# Mutating a nanobody against a PPOX class F420-dependent oxidoreductase

The target is a PPOX class F420-dependent oxidoreductase from an unclassified Streptomyces, possibly just one domain of it. The site spans two strand segments, a neighboring helix and nearby loops, mixing acidic and hydrophobic side chains.

Target sequence: MAAGRRHRRARTVFLGGGPFDRRNFATVATLNRDGGPQTSVVWIAREGDTVLFSTTAGRQKARNLARDPRVSLTVFDTANPYRSVDIRGTVELLDDPERSLPRTLSQKYLGEDPPAEPEEVLRLIVRVTPRKVTGFSV

Starting nanobody (VHH): QVQLVESGGGLVQPGGSLRLSCVASGFTLSDYIMNWFRQAPGKEREFVAGVRAGKNTTYYADSVKGRFTVSRDDAKNTVYLQMNSLKPEDTGVYYCKRFDLKTLETLWGQGTQVTVSS

Predicted complex (target, then binder):
């Protein structure tokens, strides 16, 4: 039986063992110049009421978010794929010159540091501020 | 013409201080993220300190926290790096870098040499 959905304020955050806190993959949707959606899969970390992921400046999602900060994320629990959380929100892009977020994410998902990247690779922190959070659980 | 020009480098003894300047021309500095990087001989450039666009929010590499201070003077279109308690491992060429969050492009200065030696 599906649990009833409760809509709270846009800053409601799913806590304590939810899909965003475990080693699940997030699907991120961004908007191309023509308004069409672009999706990709990322590792995620929570920072307080925000969600972070890393990308490089050369990726399409980075160019999309620099132009249009609207974003949508979906995470489902691989152990129970009928458990999922969706976020619609806006993005703040931050530089990551120390490459700190890739290290944090690689430790979370793999338990090791990431491979070295060439100096010219520009890493960004994408900080998602949720505006609407919905969940699904059977 | 868009450029960044660093100055203020030199030779200093361990424990000494230097203040670097990065003067921007051809653009309004406060619209961009401004970073300092450094490069020791035979090594890759490494991040030192930065200040975010529009705000005076600053951030630092762990190796320089508490010793270095970055600041921005919008009226002079200049970014500064105050370096205190200098160590031999701070030796290198210091570069000013502009990062444009809208275009995702970077602009580098030519660099200024800092040498910390007894």
């Amino acid at each position: 039986m599906a649990a009833g959905r409760r809509h709270r304020r846009a800053r409601t955050v799913f806590l304590g063992g939810g899909p965003f806190d475990r080693r699940n993959f997030a699907t991120v949707a961004t908007l191309n110049r023509d308004g069409g959606p672009q999706t990709s899969v990322v590792w995620i970390a929570r920072e307080g009421d925000t969600v972070l992921f890393s990308t490089t400046a050369g990726r399409q999602k980075a160019r999309n978010l620099a132009r249009d900060p609207r974003v949508s994320l979906t995470v489902f629990d691989t152990a129970n794929p009928y458990r999922s959380v969706d976020i619609r929100g806006t993005v703040e892009l931050l530089d990551d010159p120390e490459r700190s977020l890739p290290r944090t994410l690689s430790q979370k998902y793999l338990g090791e540091d990431p491979p070295a990247e060439p100096e010219e690779v520009l890493r960004l922190i994408v900080r998602v501020t949720p505006r609407k959070v919905t969940g699904f659980s059977v | 013409q868009v450029q960044l020009v660093e100055s203020g480098g030199g030779l200093v003894q361990p424990g000494g201080s230097l203040r670097l300047s990065c003067v921007a021309s051809g653009f309004t500095l406060s619209d961009y993220i401004m970073n300092w990087f450094r490069q020791a001989p035979g090594k890759e450039r490494e991040f030192v300190a930065g200040v975010r666009a529009g705000k005076n929010t600053t951030y630092y590499a762990d190796s320089v926290k508490g010793r270095f201070t970055v600041s921005r003077d919008d009226a002079k279109n200049t970014v500064y790096l105050q370096m205190n308690s200098l160590k031999p491992e701070d030796t290198g060429v210091y570069y000013c870098k502009r990062f444009d969050l809208k275009t995702l492009e970077t602009l580098w200065g030519q660099g200024t040499q800092v040498t910390v030696s007894s």

Numbering runs sequentially along each chain, without an antibody scheme. All structures and binding outcomes here were computed, with no experimental affinity data behind them. A script chose each mutation and applied it to the best design so far, called the working design.

## CDR2 against the target's Asp95 and Pro97

The first trial put tryptophan in place of the binder's Tyr59, which hydrogen-bonded to target Asp95 and lay against both Asp95 and Pro97. The variant was predicted to be far less able to bind, and had no reliable pose. Tryptophan is bulkier and lacks the hydroxyl, so it probably could not reproduce tyrosine's fit.

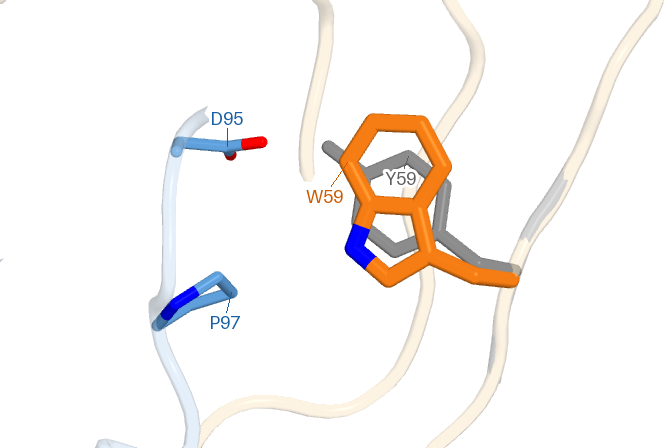
Tryptophan in place of Tyr59, laid onto the earlier pose near Asp95 and Pro97, with the old side chain gray, the new one orange and target residues blue. The close-ups each come from a single predicted structure, whose polar contacts are dashed; some don't hold up in repeat predictions, and the text doesn't count them.

Next came aspartate in place of the same Tyr59. This severely impaired predicted binding and left the docking uncertain. A likely reason is that it removed the ring and brought a negative charge toward the target's Asp95.

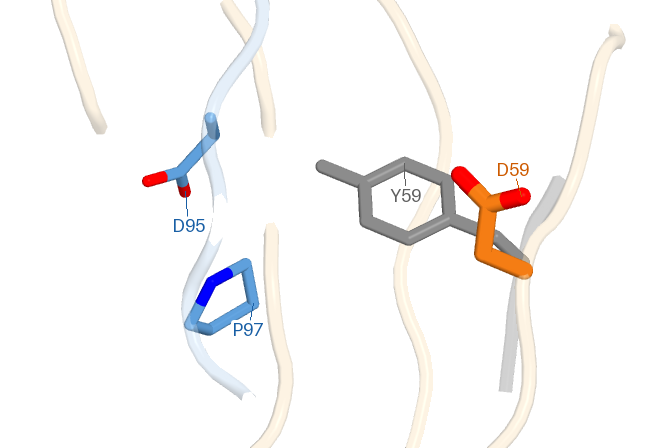
Aspartate in place of Tyr59, with target Asp95 and Pro97.

## CDR3 at the helix and strands

Arginine was tried in place of the binder's Lys102, which only grazed target Ala66. The variant looked like a far worse binder than the working design in the model, with no dependable pose. The charge was conserved, and so faint a contact does not explain the loss.

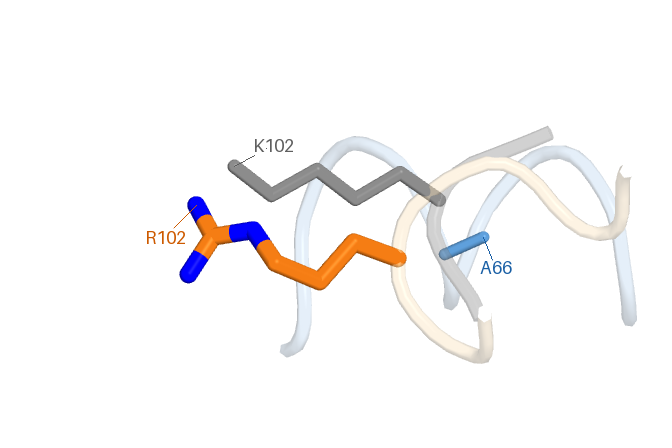
Arginine in place of Lys102, beside target Ala66.

Methionine in place of Lys102 offered a similar length without the charge. It too was expected to bind far less well and could not be placed reliably. Lysine may matter to the shape of CDR3, though the contacts cannot show that.

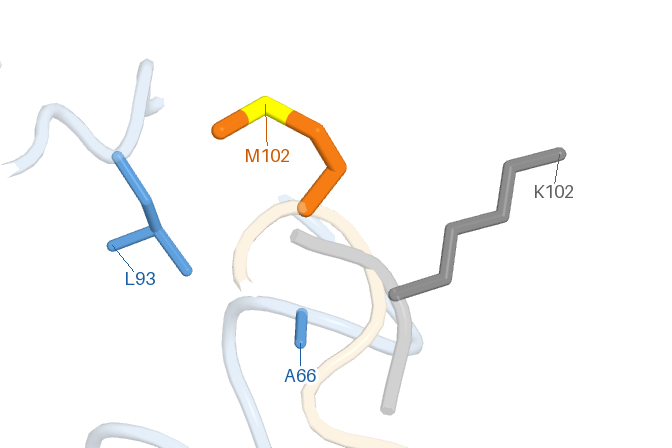
Methionine in place of Lys102, with target Ala66 and Leu93.

The following trial put tryptophan in place of the binder's Phe99, which rested on target Asp95 and Leu124. Predicted binding fell sharply, and no convincing complex emerged. The larger ring system may have been too much for the space.

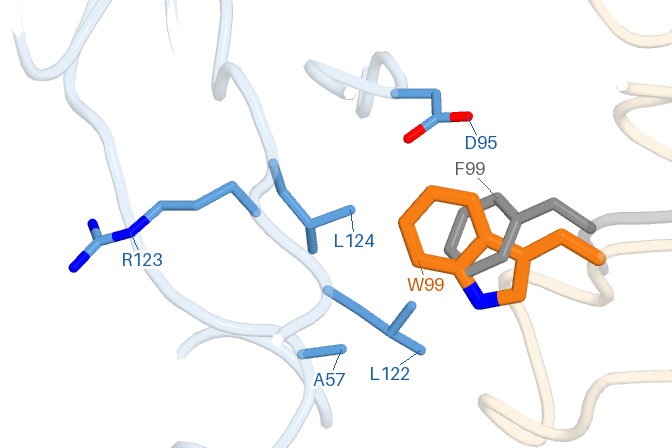
Tryptophan in place of Phe99, with target residues including Asp95, Leu122 and Leu124.

## The strand from Leu93 to Asp95

Glutamine went in place of the binder's Arg52, a salt-bridge partner of target Asp95. The modelled variant looked like a much worse binder, with its position unresolved. Glutamine can donate hydrogen bonds, but it is shorter and neutral, which suggests that arginine's charge or reach mattered.

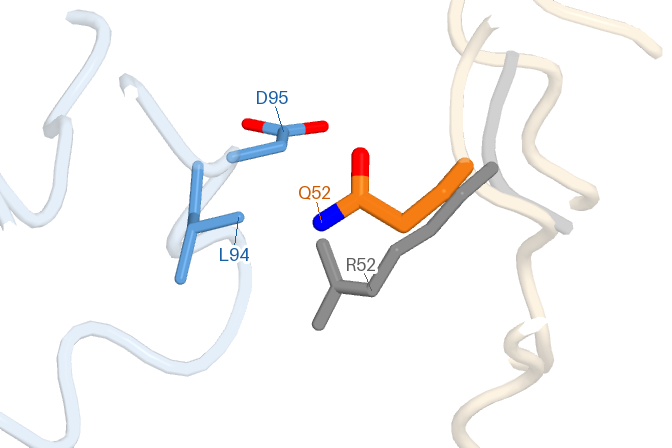
Glutamine in place of Arg52, near target Leu94 and Asp95.

Isoleucine was then tried in place of the binder's Leu101, which sat against target Leu93. The variant was predicted to be better able to bind and became the working design. Ile101 touched the same Leu93, so the contacts do not explain the gain. Branching closer to the backbone may have steadied the loop.

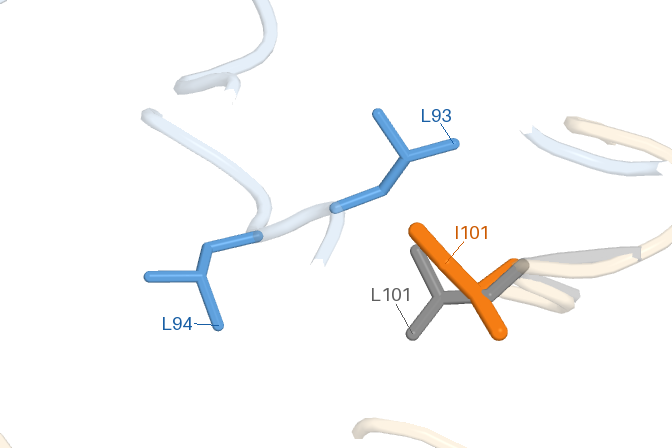
Isoleucine in place of Leu101, with target Leu93 and Leu94.

With Ile101 present, aspartate was tested again in place of the binder's Tyr59, still in contact with target Asp95 and Pro97. It greatly impaired computed binding and gave no trustworthy pose. Ile101 apparently could not offset the lost ring and added charge.

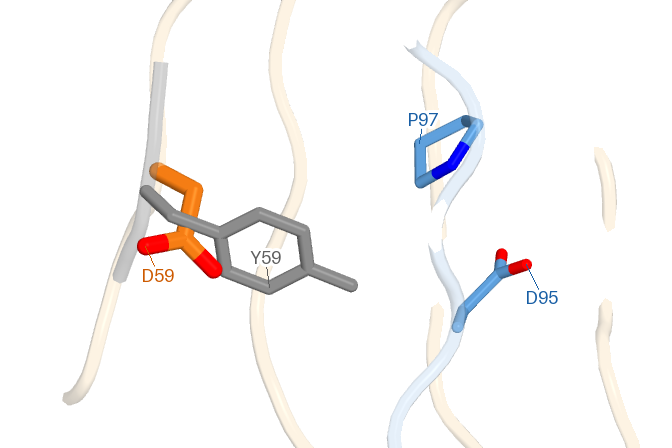
Aspartate in place of Tyr59 in the Ile101 design, with target Asp95 and Pro97.

Glutamate in place of Tyr59 put a longer acid at the same spot. This also looked like a far worse binder in the prediction, with no settled docking. The extra carbon presumably neither replaced the ring nor relieved repulsion from the target's Asp95.

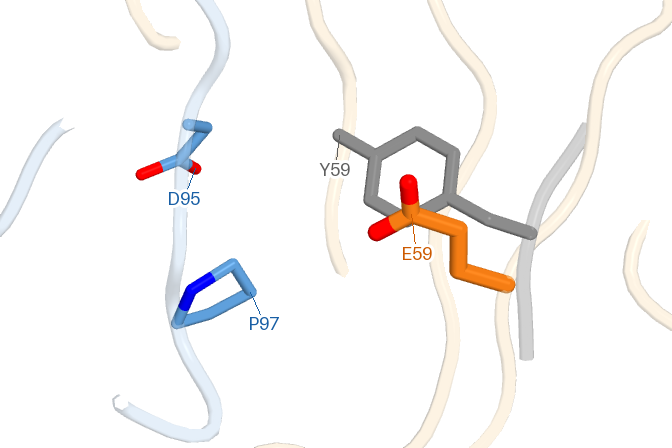
Glutamate in place of Tyr59, with target Asp95 and Pro97.

## CDR1 and CDR3 around the target's Asp95

The next mutation was threonine in place of the binder's Ile33, which leaned on target Asp95. The variant was expected to bind better, and Thr33 was carried forward alongside Ile101. Threonine only brushed Asp95. Elsewhere, the binder's Tyr59 stopped packing against Asp95, and the binder's Asp62 came near the like-charged target Glu98. Those shifts do not account for a gain, but a smaller, polar neighbor may suit a carboxylate, which is costly to cover with hydrocarbon.

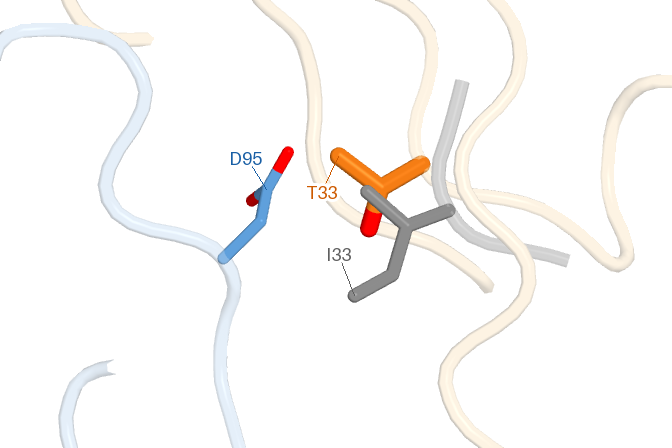
Threonine in place of Ile33, beside target Asp95.

Isoleucine then went in place of the binder's Phe99, which by now touched target Asp95, Leu122 and Leu124. It greatly improved predicted binding and joined the working design. Ile99 kept Asp95 and Leu122 but not Leu124, and the binder's Tyr59 settled back against Asp95. The binder also lost the hydrogen bond from its Asn35 to Asp95, its Phe37 contact with Pro97 and its Thr106 contact with Leu122. A compact side chain probably fitted better than a ring, even with fewer contacts overall.

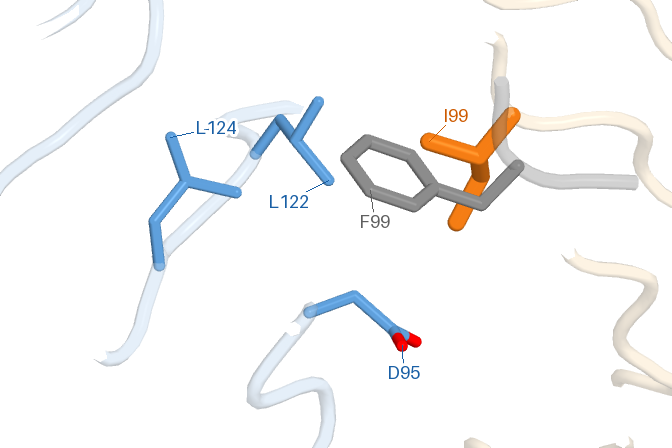
Isoleucine in place of Phe99, with target Asp95, Leu122 and Leu124.

## The hydrophobic patch and the interface edges

Proline was tried in place of the binder's Leu104, which nestled among target Ala57, Ala62, Ala66 and Leu124. In the model this looked like a far worse binder, without a credible pose. Proline has less reach and restricts the backbone, so it probably left the patch unfilled and may have distorted CDR3.

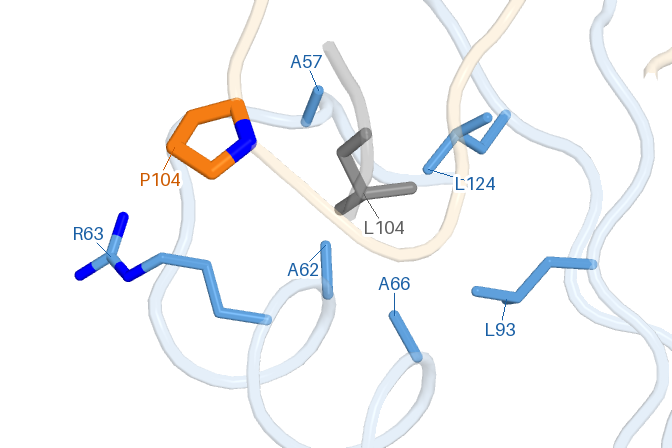
Proline in place of Leu104, laid onto the earlier pose near target residues including Ala57, Ala62, Ala66 and Leu124.

Valine went in place of the binder's Leu29, a CDR1 residue with no persistent target contact. The variant was predicted to be about as able to bind, and was not kept. Val29 also stayed clear of the target, which probably explains the tolerance. The binder's Leu104 gained contact with target Arg63, while its Arg52 lost a hydrogen bond to the Asp95 backbone.

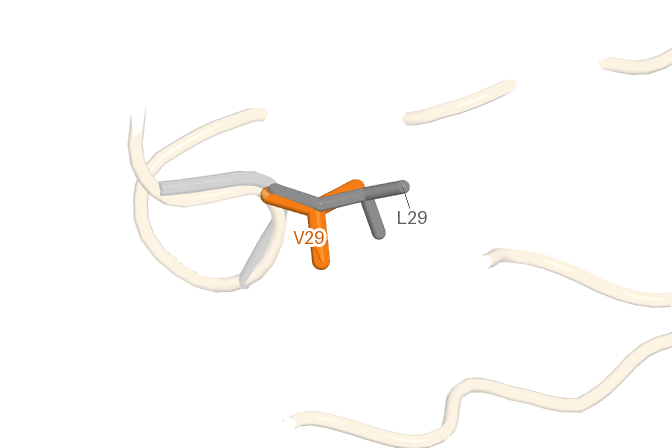
Valine in place of Leu29, with no target residue close enough to draw.

Lysine was put in place of the binder's Gly54, a CDR2 residue that likewise had no regular partner. It had little effect on computed binding, so glycine stayed. Lys54 found no steady partner either, and a positive charge probably gains little without one. The binder's Asn35 regained its hydrogen bond to target Asp95 and its Leu104 touched Arg63, with no net benefit.

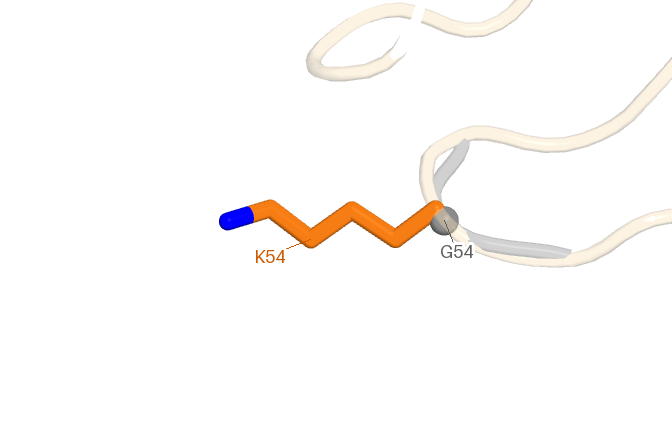
Lysine in place of Gly54, with no target residue close enough to draw.

Arginine came next, in place of the binder's Leu104 on its patch of target alanines and Leu124. The predicted variant looked like a far worse binder and had no well-defined pose. A long, charged side chain probably suited this nonpolar patch poorly, especially near the target's Arg63.

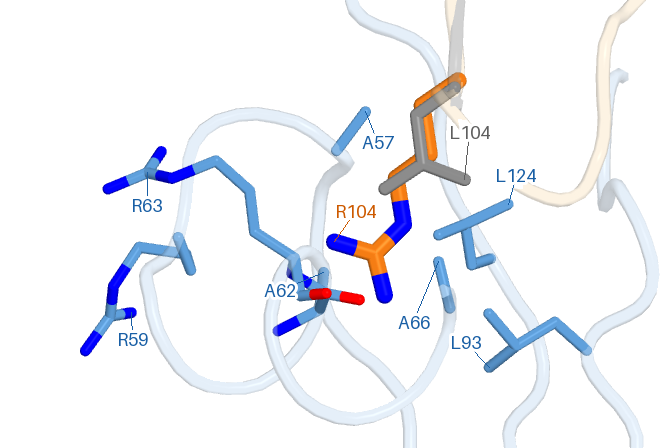
Arginine in place of Leu104, laid onto the earlier pose near target residues including Ala57, Ala62, Arg63, Ala66 and Leu124.

## CDR2 and CDR3 along the strands

Aspartate was tested in place of the binder's Tyr59 in the design carrying Thr33, Ile99 and Ile101, where tyrosine still engaged target Asp95 and Pro97. The variant was expected to be less able to bind, a plain loss but milder than before. This time a pose survived, although Asp59 made no lasting target contact. The binder's Asn35 recovered its hydrogen bond to Asp95, and its Phe37 touched Pro97 again. The improved interface perhaps cushioned the loss of tyrosine.

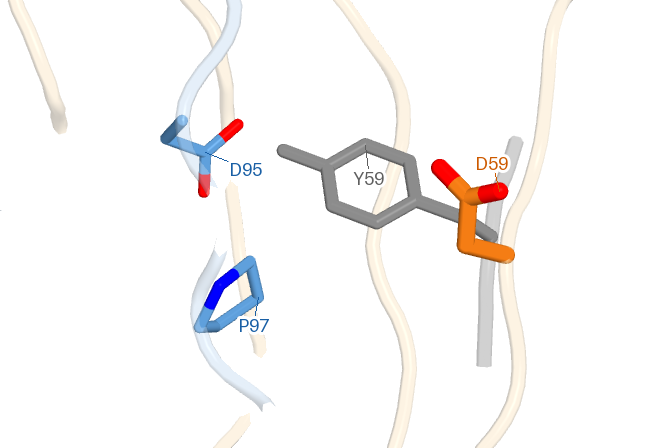
Aspartate in place of Tyr59 in the Thr33, Ile99 and Ile101 design, with target Asp95 and Pro97.

Tyrosine was tried in place of the binder's Ile99, which lay against target Asp95 and Leu122. It severely impaired predicted binding, and the complex could not be modelled with confidence. Together with the phenylalanine and tryptophan results, this suggests that aromatic rings crowd this position.

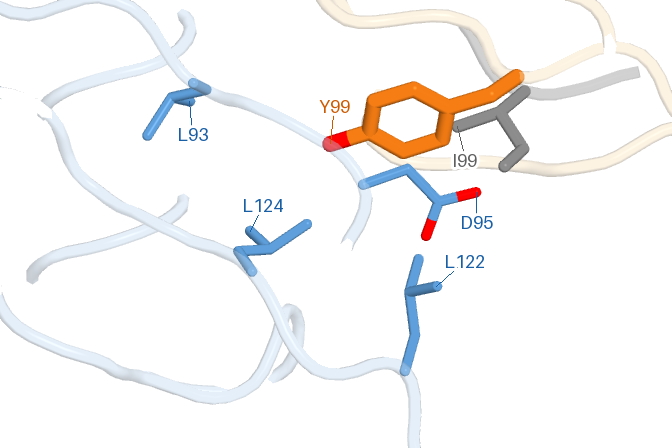
Tyrosine in place of Ile99, with target Leu93, Asp95, Leu122 and Leu124.

Arginine went in place of the binder's Lys55, which formed a salt bridge with target Glu92. The modelled variant looked like neither a better nor a worse binder, and lysine was retained. Arg55 made the same salt bridge, so either positive side chain seemed to serve.

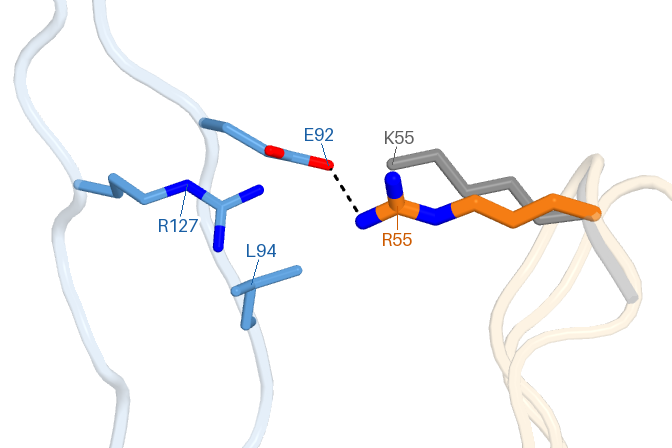
Arginine in place of Lys55, with target Glu92, Leu94 and Arg127.

## The resulting interface

The best design overall had threonine in place of Ile33, isoleucine in place of Phe99 and isoleucine in place of Leu101. It was predicted to bind far better than the start, with a confidently modelled interface.

Final nanobody: QVQLVESGGGLVQPGGSLRLSCVASGFTLSDYTMNWFRQAPGKEREFVAGVRAGKNTTYYADSVKGRFTVSRDDAKNTVYLQMNSLKPEDTGVYYCKRIDIKTLETLWGQGTQVTVSS

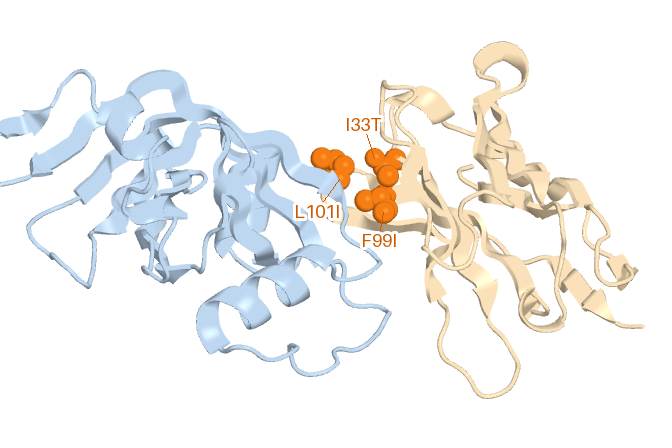
The final complex, with the target pale blue, the binder pale orange and the side chains that differ from the start as orange spheres.

## What this target wants from a binder

The predictions favored an interface centered on target Asp95. The binder's Arg52 made a salt bridge to it, hydrogen-bonded to its backbone and touched Leu94. The binder's Tyr59 supplied another hydrogen bond and a ring against Pro97. Nearby, at binder position 33, small, polar threonine was preferred to isoleucine.

In CDR3, the predictions favored aliphatic side chains: Ile99 against target Asp95 and Leu122, Ile101 against Leu93, and Leu104 among Ala57, Ala62, Ala66 and Leu124. At the edge, lysine or arginine at binder position 55 paired with target Glu92. The framework also contributed, with Glu44 and Arg45 at target Glu119 and Phe47 on Pro97 and Glu98, though none was mutated.

On the binder, the predictions argued against acids or tryptophan at 59, glutamine at 52, aromatic rings at 99, and proline or arginine at 104. They also favored keeping Lys102 over arginine or methionine, despite its faint contact.